The target is a plasmid stabilization protein from Pseudomonadota.

Target sequence: MRHFFSAEALSDLQRLHDFIAQENPAAASHVARELLDGISGLRRFPRMGKRVVIAPEQQAPDEIRDWLTGNYIVRYLILDDRIIILRIWHGKEDRG

Starting binder sequence: SVENVDELLFDNTFLEFLTMFILSDPNVSKATLEEERKKLETLRDEAIKLKKKATDKEDRKALQDALNKIKKLIKKVNKKIAEIDKAAQ

Here is the predicted structure of the unmutated complex.
Amino acid sequence: MRHFFSAEALSDLQRLHDFIAQENPAAASHVARELLDGISGLRRFPRMGKRVVIAPEQQAPDEIRDWLTGNYIVRYLILDDRIIILRIWHGKEDRG
Amino acid sequence: SVENVDELLFDNTFLEFLTMFILSDPNVSKATLEEERKKLETLRDEAIKLKKKATDKEDRKALQDALNKIKKLIKKVNKKIAEIDKAAQ
Repeated sequence: MRHFFSAEALSDLQRLHDFIAQENPAAASHVARELLDGISGLRRFPRMGKRVVIAPEQQAPDEIRDWLTGNYIVRYLILDDRIIILRIWHGKEDRG
Repeated sequence: SVENVDELLFDNTFLEFLTMFILSDPNVSKATLEEERKKLETLRDEAIKLKKKATDKEDRKALQDALNKIKKLIKKVNKKIAEIDKAAQ
């Protein structure tokens, strides 16, 4: 598999970039470094994120996790030898 | 090896978005842009080396696509550096 980011995650990154460029462009370099360095860290330590809770008493598979860093939430899938980044949200965003 | 190709493709996606964010910063320094250009040039050179060794058709195509993207990013960074140099004159 050649893709470590889902199509949705790539769209999320573009949306986050557009938001930051519009609202706080001076922070763009710092945000990019923190977010993308954190994603690189997930590749080394895949189980450091928390299991996703879909609803009260209902949890997603253990292989799907959320990792929280600063103002961002990264949802990812753990496979045997890698991870796939599924979604990326800013903490103020509706995760719907 | 397959791991080296996959790692390069991840790094290409990583640098693509990092560069996009850096280019959006109106106060970005020339030094930051030069550092980013060096990373892109290193990745380009690694992709060229891996492509020469690749025997798998799918790997060669993915590496060529990555090279095309890296070259476009370097052009954008160079354009921004030139704009900074012109503004300093």

Nothing here was measured experimentally: all structures and effects on binding are computational predictions.

## Variant 1: Leu9Phe, Phe14Arg, Leu18Met

The mutations Leu9Phe, Phe14Arg and Leu18Met all fall in the binder's first helix. Leu9 rests against target Arg2, Phe14 against target Leu36, and Leu18 against target Ala32 and Leu36.

When modeled, the combination appears to impair binding relative to the starting design, which remains the current lead. No reliable pose emerges. Placing a charged arginine beside a hydrophobic leucine is a plausible cause, though the mutations cannot be separated.

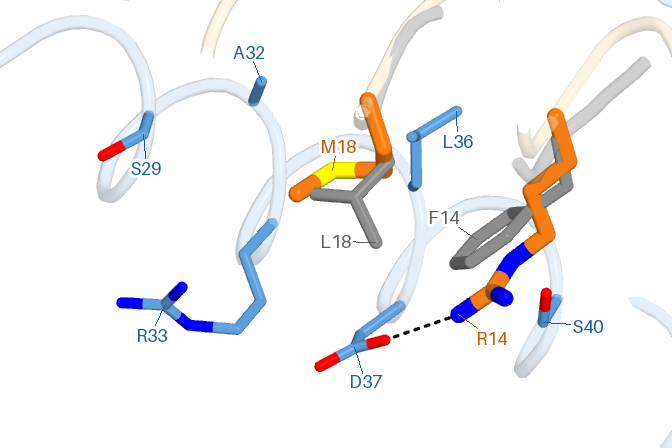
Leu18Met and Phe14Arg near target Ala32, Leu36 and Asp37, with old side chains gray, new ones orange and target residues blue. Only one of the repeated predictions is pictured each time, with dashes for its possible hydrogen bonds; the discussion ignores those that don't recur across predictions.

## Variant 2: Glu7Lys

Glu7Lys reverses a charge in the first helix, where the glutamate only grazes target Arg43.

In silico, this should lower affinity, so it is dropped. The binder's placement becomes uncertain, perhaps because lysine and the target's arginine repel each other.

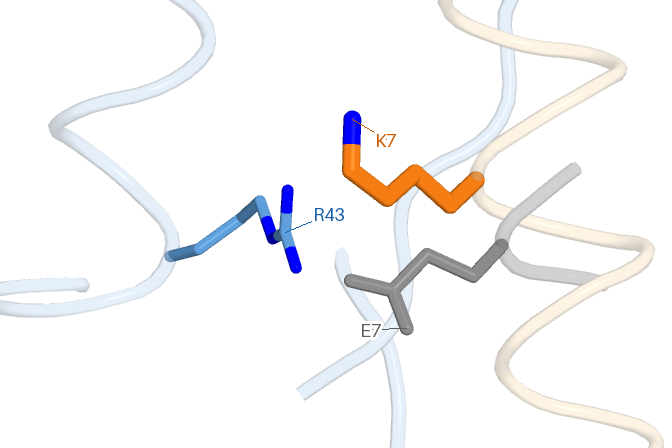
Glu7Lys beside target Arg43.

## Variant 3: Met20Ser, Pro26Phe, Asp59Trp

This variant combines Met20Ser, Pro26Phe and Asp59Trp. Met20 lies against target Gln14 and His17, hydrogen-bonding to the latter through its backbone. Pro26, in the following loop, meets target Pro25 and Ala26, while Asp59, in the third helix, forms a salt bridge with target Arg2.

It behaves in prediction as a severely compromised binder, with no dependable pose, and is discarded. Losing the salt bridge, the methionine's packing or the proline's rigidity could each contribute.

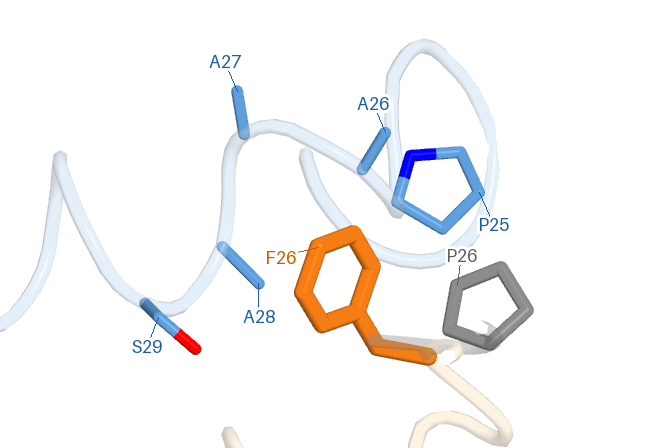
Pro26Phe near target Pro25 and Ala26, with the variant overlaid on the earlier pose.

## Variant 4: Met20Arg, Phe21Val

Met20Arg replaces the binder's methionine beside target Gln14 and His17. Phe21Val replaces a ring that sits among target His17, Ile20, Ala28 and Ala32.

Predicted affinity comes out far behind the current lead, which stays. The model cannot settle on a pose. Valine may be too short for this mostly nonpolar pocket, but the arginine could also be responsible.

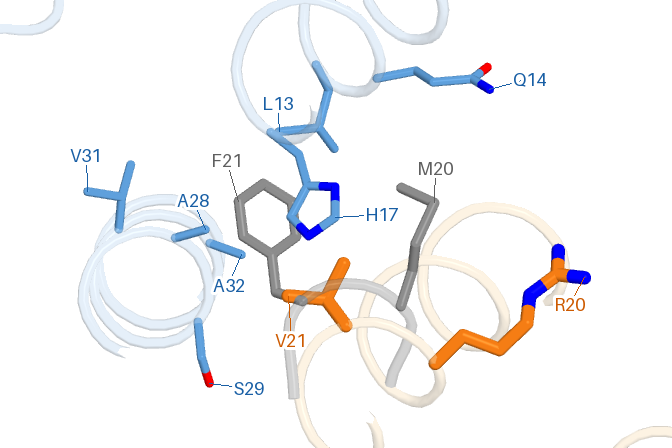
Phe21Val and Met20Arg near target Gln14, His17, Ala28 and Ala32.

## Variant 5: Phe14Leu, Ser24Ile

Phe14Leu changes the binder's contact with target Leu36, and Ser24Ile removes a hydroxyl that hydrogen-bonds to target His17.

Compared with the current lead, this binder shows a large gain in predicted affinity and takes its place. Leu14 reaches target Phe5 and Ile39 as well as Leu36, while Ile24 nestles against target His17, Ile20, Ala21 and Ala28. Broader hydrophobic packing probably outweighs the lost hydrogen bond, although neither mutation can be credited alone.

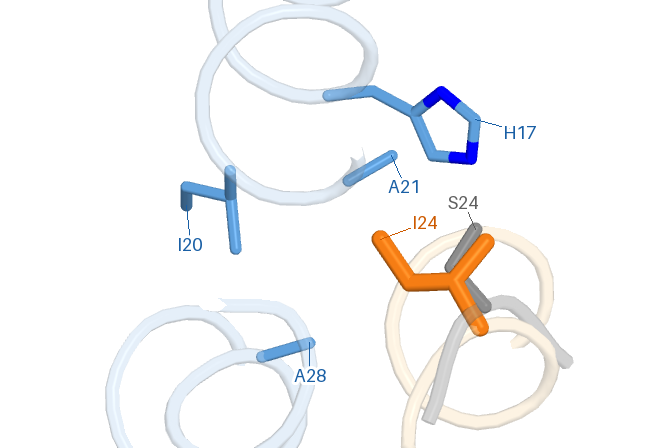
Ser24Ile among target His17, Ile20, Ala21 and Ala28.

## Variant 6: Leu18Asp, Met20Ile

Leu18Asp alters the side chain covering target Ala32 and Leu36, and Met20Ile the one beside target His17.

The modeled pair appears to impair binding greatly and is not kept. There is no trustworthy pose to inspect, but burying aspartate against nonpolar residues would strip away its water without offering a charged partner.

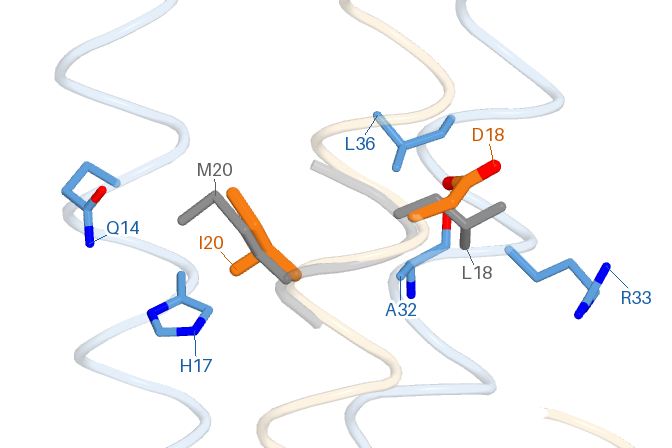
Leu18Asp and Met20Ile near target His17, Ala32 and Leu36, with the variant overlaid on the earlier pose.

## Variant 7: Asp6Asn, Leu18Ile, Phe21Tyr

Here the binder carries Asp6Asn, Leu18Ile and Phe21Tyr. In the current lead, Asp6 brushes target Arg2 and Phe4, Leu18 covers target Ala32 and Leu36, and Phe21 contacts target Leu16, His17, Ile20 and Ala32.

In silico, these should lower affinity sharply, so the current lead stands. No clear pose forms. Even conservative substitutions may be costly: tyrosine adds a hydroxyl to a greasy pocket, and asparagine removes a negative charge near an arginine.

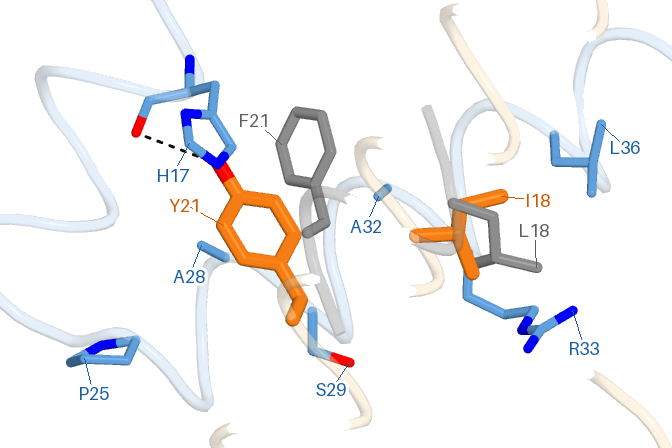
Phe21Tyr and Leu18Ile near target His17, Ala32 and Leu36.

## Variant 8: Glu7Asn, Leu18Ala, Met20Leu

Glu7Asn, Leu18Ala and Met20Leu change the binder residues that skim target Arg43, cover target Ala32 and Leu36, and flank target His17, respectively.

The variant behaves as an improved binder in prediction and becomes the current lead. Asn7 hydrogen-bonds to the backbone of target Met1, Leu20 keeps the backbone bond to target His17, and Ala18 only lightly touches the leucine's former partners. Binder Phe21 now reaches target Leu36. The new hydrogen bond or a closer fit of the helix could explain the gain.

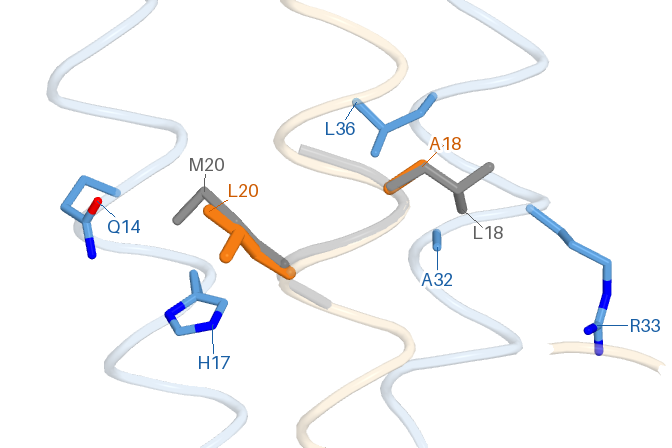
Leu18Ala and Met20Leu near target His17, Ala32 and Leu36.

## Variant 9: Asp25Gln

Asp25Gln lengthens and neutralizes a binder loop residue that lies against target Ala26 and Ser29 and hydrogen-bonds to the serine.

Its computed affinity comes out behind the current lead, and Asp25 is retained. Gln25 bonds to both the side chain and backbone of target Ser29 but leaves target Ala26. The shorter aspartate may fit better, suggesting that an added hydrogen bond is not automatically a benefit.

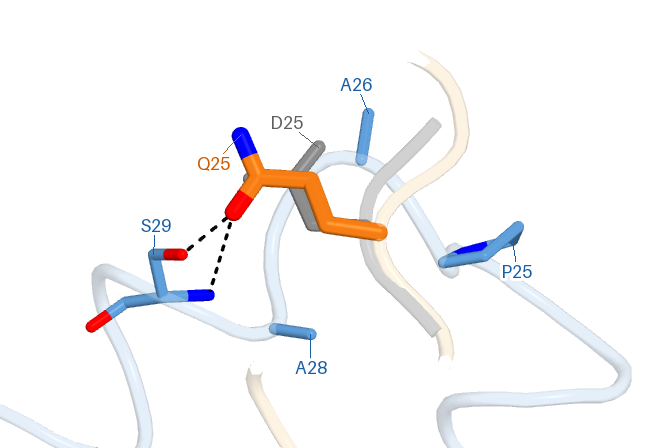
Asp25Gln beside target Ala26 and Ser29.

## Variant 10: Leu14Tyr, Phe17Val, Phe21Gln

Leu14Tyr, Phe17Val and Phe21Gln run along one face of the binder's helix. Leu14 touches target Phe5, Leu36, Ile39 and Ser40; Phe17 touches target Leu13, Gln14 and Leu36; and Phe21 fills the pocket around target Ile20, Val31 and Ala32.

Against the current lead, this binder shows a large loss of predicted affinity and is set aside. It has no convincing pose, probably because the hydrophobic center changes in both shape and polarity.

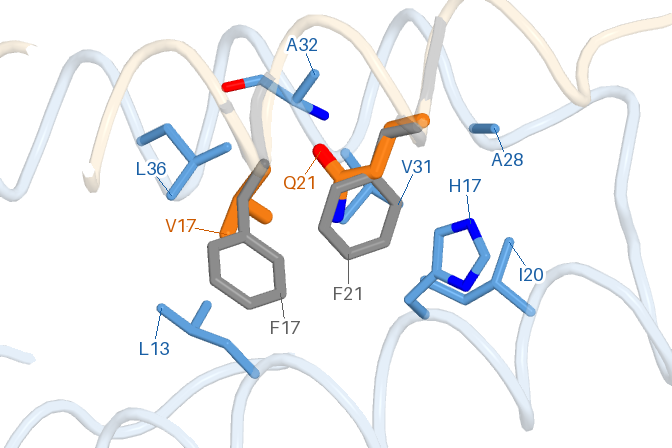
Phe21Gln and Phe17Val near target Leu13, Ile20 and Val31, with the variant overlaid on the earlier pose.

## Variant 11: Phe10Val, Ile24Val, Asp25Glu

The mutations are Phe10Val, Ile24Val and Asp25Glu. Binder Phe10 spans target His3, Phe4, Phe5, Ile39, Arg43 and Ile85. Ile24 meets target His17, Ile20, Ala21 and Ala28, and Asp25 meets target Ala26 and Ser29.

As modeled, they appear to impair binding severely, and none is kept. Val10 holds only target Phe4 and Arg43, and Val24 only target His17 and Ala21. Glu25 bonds to target Ser29 but loses Ala26, and binder Phe21 slips off target Leu36. The smaller valines likely leave both ends of the interface underfilled.

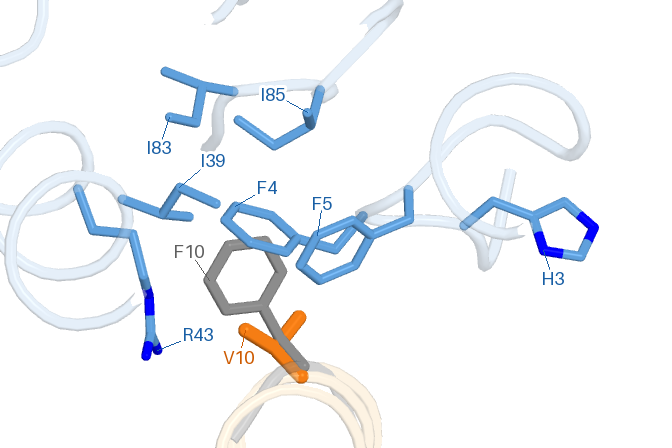
Phe10Val among target Phe4, Phe5, Ile39, Arg43 and Ile85.

## Variant 12: Phe21Met

Phe21Met puts a flexible chain in place of the binder ring that contacts target Leu16, His17, Ile20, Ala28, Val31, Ala32 and Leu36.

In silico, this should raise affinity, making it the current lead. Met21 keeps those partners except Leu16 and Leu36. Binder Phe17 picks up target Leu16 and Leu35, and Ala18 settles onto target Leu36 as Leu14 and Phe17 leave it. Binder Leu20 loses its backbone hydrogen bond. Methionine seems to fill the pocket while letting its neighbors repack.

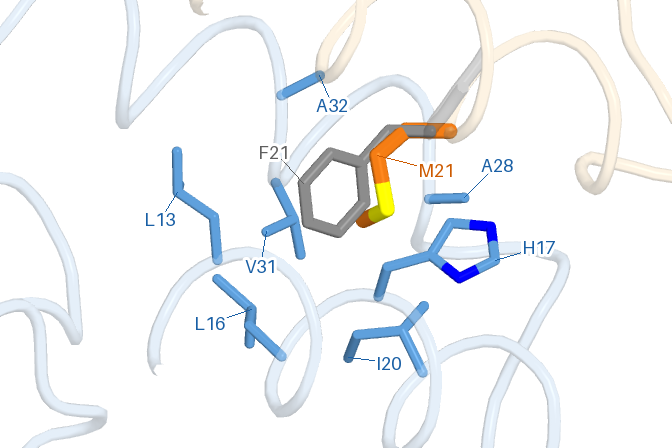
Phe21Met among target Leu16, His17, Ile20, Val31 and Ala32.

## Variant 13: Leu14Phe, Met21Lys

Leu14Phe restores the starting residue where leucine touches target Phe5 and Ile39. Met21Lys changes the occupant of the pocket formed by target His17, Ile20, Ala28, Val31 and Ala32.

The variant behaves computationally as a badly compromised binder and is rejected. Its pose is unresolved. A buried lysine is the likelier cause, since earlier designs docked with Phe14.

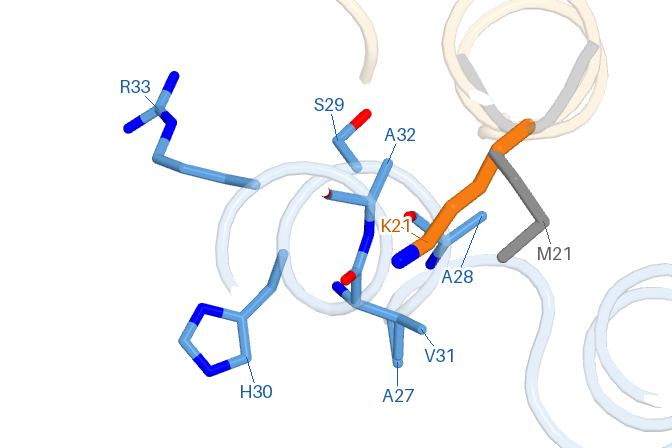
Met21Lys near target Ala28, Val31 and Ala32, with the variant overlaid on the earlier pose.

## Variant 14: Asn7Glu, Leu20Glu, Met21Phe

This variant carries Asn7Glu, Leu20Glu and Met21Phe. Binder Asn7 hydrogen-bonds to the backbone of target Met1 and to both backbone and side chain of target His3. Leu20 grazes target His17, and Met21 occupies the adjacent pocket.

Predicted affinity falls far behind the current lead, which is unchanged. Glu7 merely brushes target Arg43, while Glu20 makes a backbone bond to target His17. Phe21 reclaims target Leu16, binder Phe17 loses target Leu16 and Leu35, and binder Phe10 loses target His3. Undoing both the asparagine's bonds and the methionine's repacking plausibly explains the decline, though Glu20 may contribute.

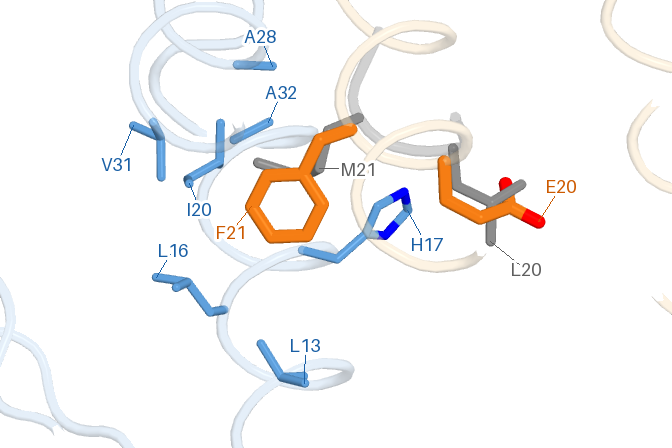
Met21Phe and Leu20Glu near target Leu16, His17 and Ile20.

## Variant 15: Ala18Ile

Ala18Ile enlarges the binder side chain resting on target Leu36.

Compared with the current lead, it shows essentially no change in predicted affinity, so Ala18 stays. Ile18 contacts target Ala32 instead, while binder Leu14 trades target Phe5 for Leu36. These exchanges seem to cancel. Isoleucine's tolerance here also makes it a less likely culprit in variant 7.

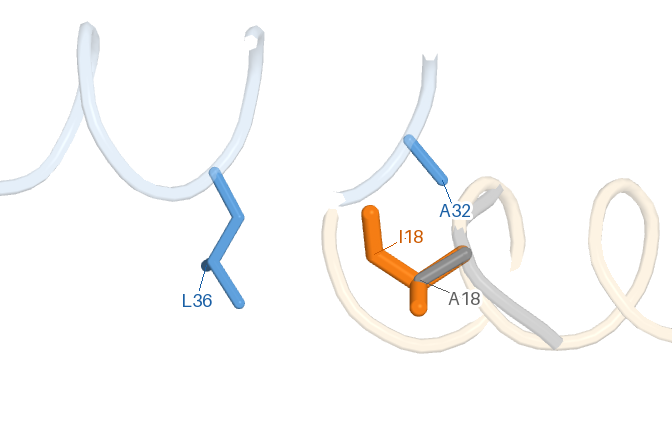
Ala18Ile beside target Ala32 and Leu36.

## Variant 16: Asp6Phe

Asp6Phe replaces a binder residue that now sits against target Arg2 and Phe4 and forms a salt bridge with the arginine.

The modeled mutation appears to impair binding heavily and is dropped. Phe6 scarcely reaches target His3, and binder Asn7 loses its bonds to the target backbone. The aspartate probably anchors this end of the helix and holds its neighbor in position.

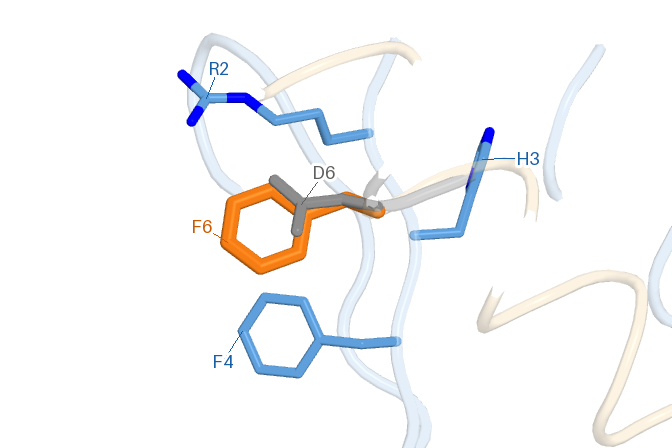
Asp6Phe near target Arg2, His3 and Phe4.

## Variant 17: Met21Lys

Met21Lys now appears alone, replacing the binder methionine enclosed by target His17, Ile20, Ala28, Val31 and Ala32.

In silico, it should lower affinity drastically, and Met21 stays. Again no reliable pose is found. Lysine resembles methionine in length and flexibility, so its charge is the likely problem, and it could by itself account for variant 13.

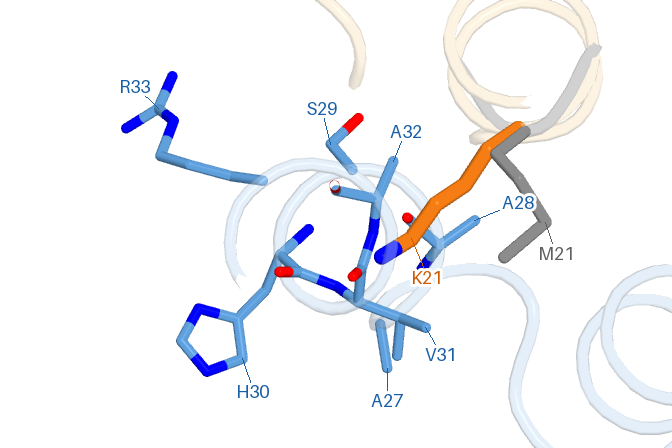
Met21Lys near target Ala28, Val31 and Ala32, with the variant overlaid on the earlier pose.

## Variant 18: Leu20Ser, Met21Tyr, Pro26Leu

Leu20Ser, Met21Tyr and Pro26Leu alter the binder's light contact with target His17, its pocket residue beside target Ile20, and its loop contact with target Pro25 and Ala26.

The variant behaves as a much poorer binder in prediction and is not adopted. The pose shifts: Tyr21 lands on target Leu77, Ser20 and Leu26 find no stable partners, and binder Phe17 and Ala18 lose their hold on target Leu16, Leu35 and Leu36. The pocket may not accommodate tyrosine, consistent with variant 7, but neither variant isolates it.

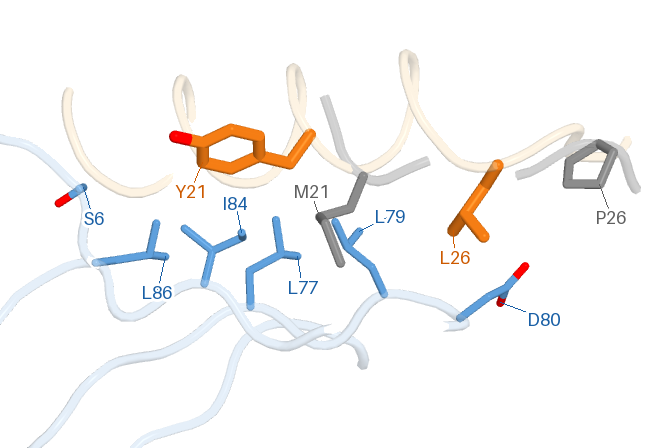
Met21Tyr and Pro26Leu with target Leu77, Leu79 and Ile84, the old binder overlaid on the new pose.

## What the predictions favor

The best design is variant 12, carrying Glu7Asn, Phe14Leu, Leu18Ala, Met20Leu, Phe21Met and Ser24Ile. It has a confidently modeled interface and is predicted to bind far better than the starting design.

Final binder sequence: SVENVDNLLFDNTLLEFATLMILIDPNVSKATLEEERKKLETLRDEAIKLKKKATDKEDRKALQDALNKIKKLIKKVNKKIAEIDKAAQ

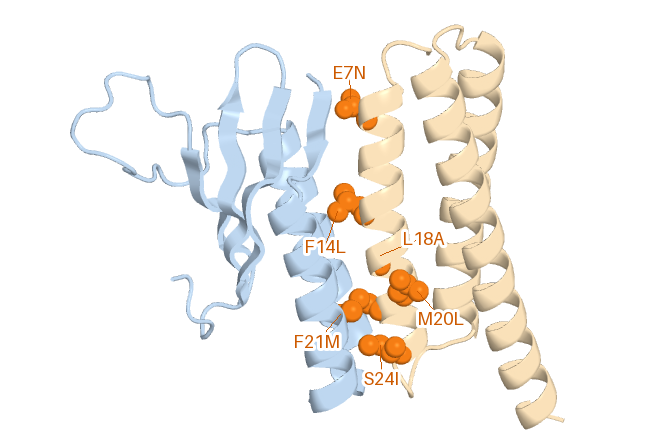
The final complex, with the target pale blue, the binder pale orange and side chains that differ from the start as orange spheres.

The predictions favor a hydrophobic stripe along the binder's first helix. Phe10 supplies a large ring against target Phe4, Phe5, Ile39 and Ile85, with Leu14 alongside, and Phe17 covers target Leu13, Leu16 and Leu35. Position 21 prefers flexible, nonpolar methionine to phenylalanine in the pocket by target Ile20, Val31 and Ala32, and Ile24 extends the packing to target Ala21. Position 18 accepts alanine or isoleucine, while Leu20 makes little contact.

Polar residues secure the ends. Binder Asp6 and Asp11 pair with target Arg2 and Arg43, Asn7 bonds to target Met1 and His3, and the short Asp25 bonds to target Ser29, with Pro26 resting on target Pro25.

The clearest mutations to avoid are lysine at binder positions 7 or 21, phenylalanine at 6 and glutamine at 25. Less certainly, because they appeared only in combinations, the predictions also disfavor shrinking Phe10, Phe17 or Ile24 and adding polar or charged groups elsewhere in the hydrophobic stripe.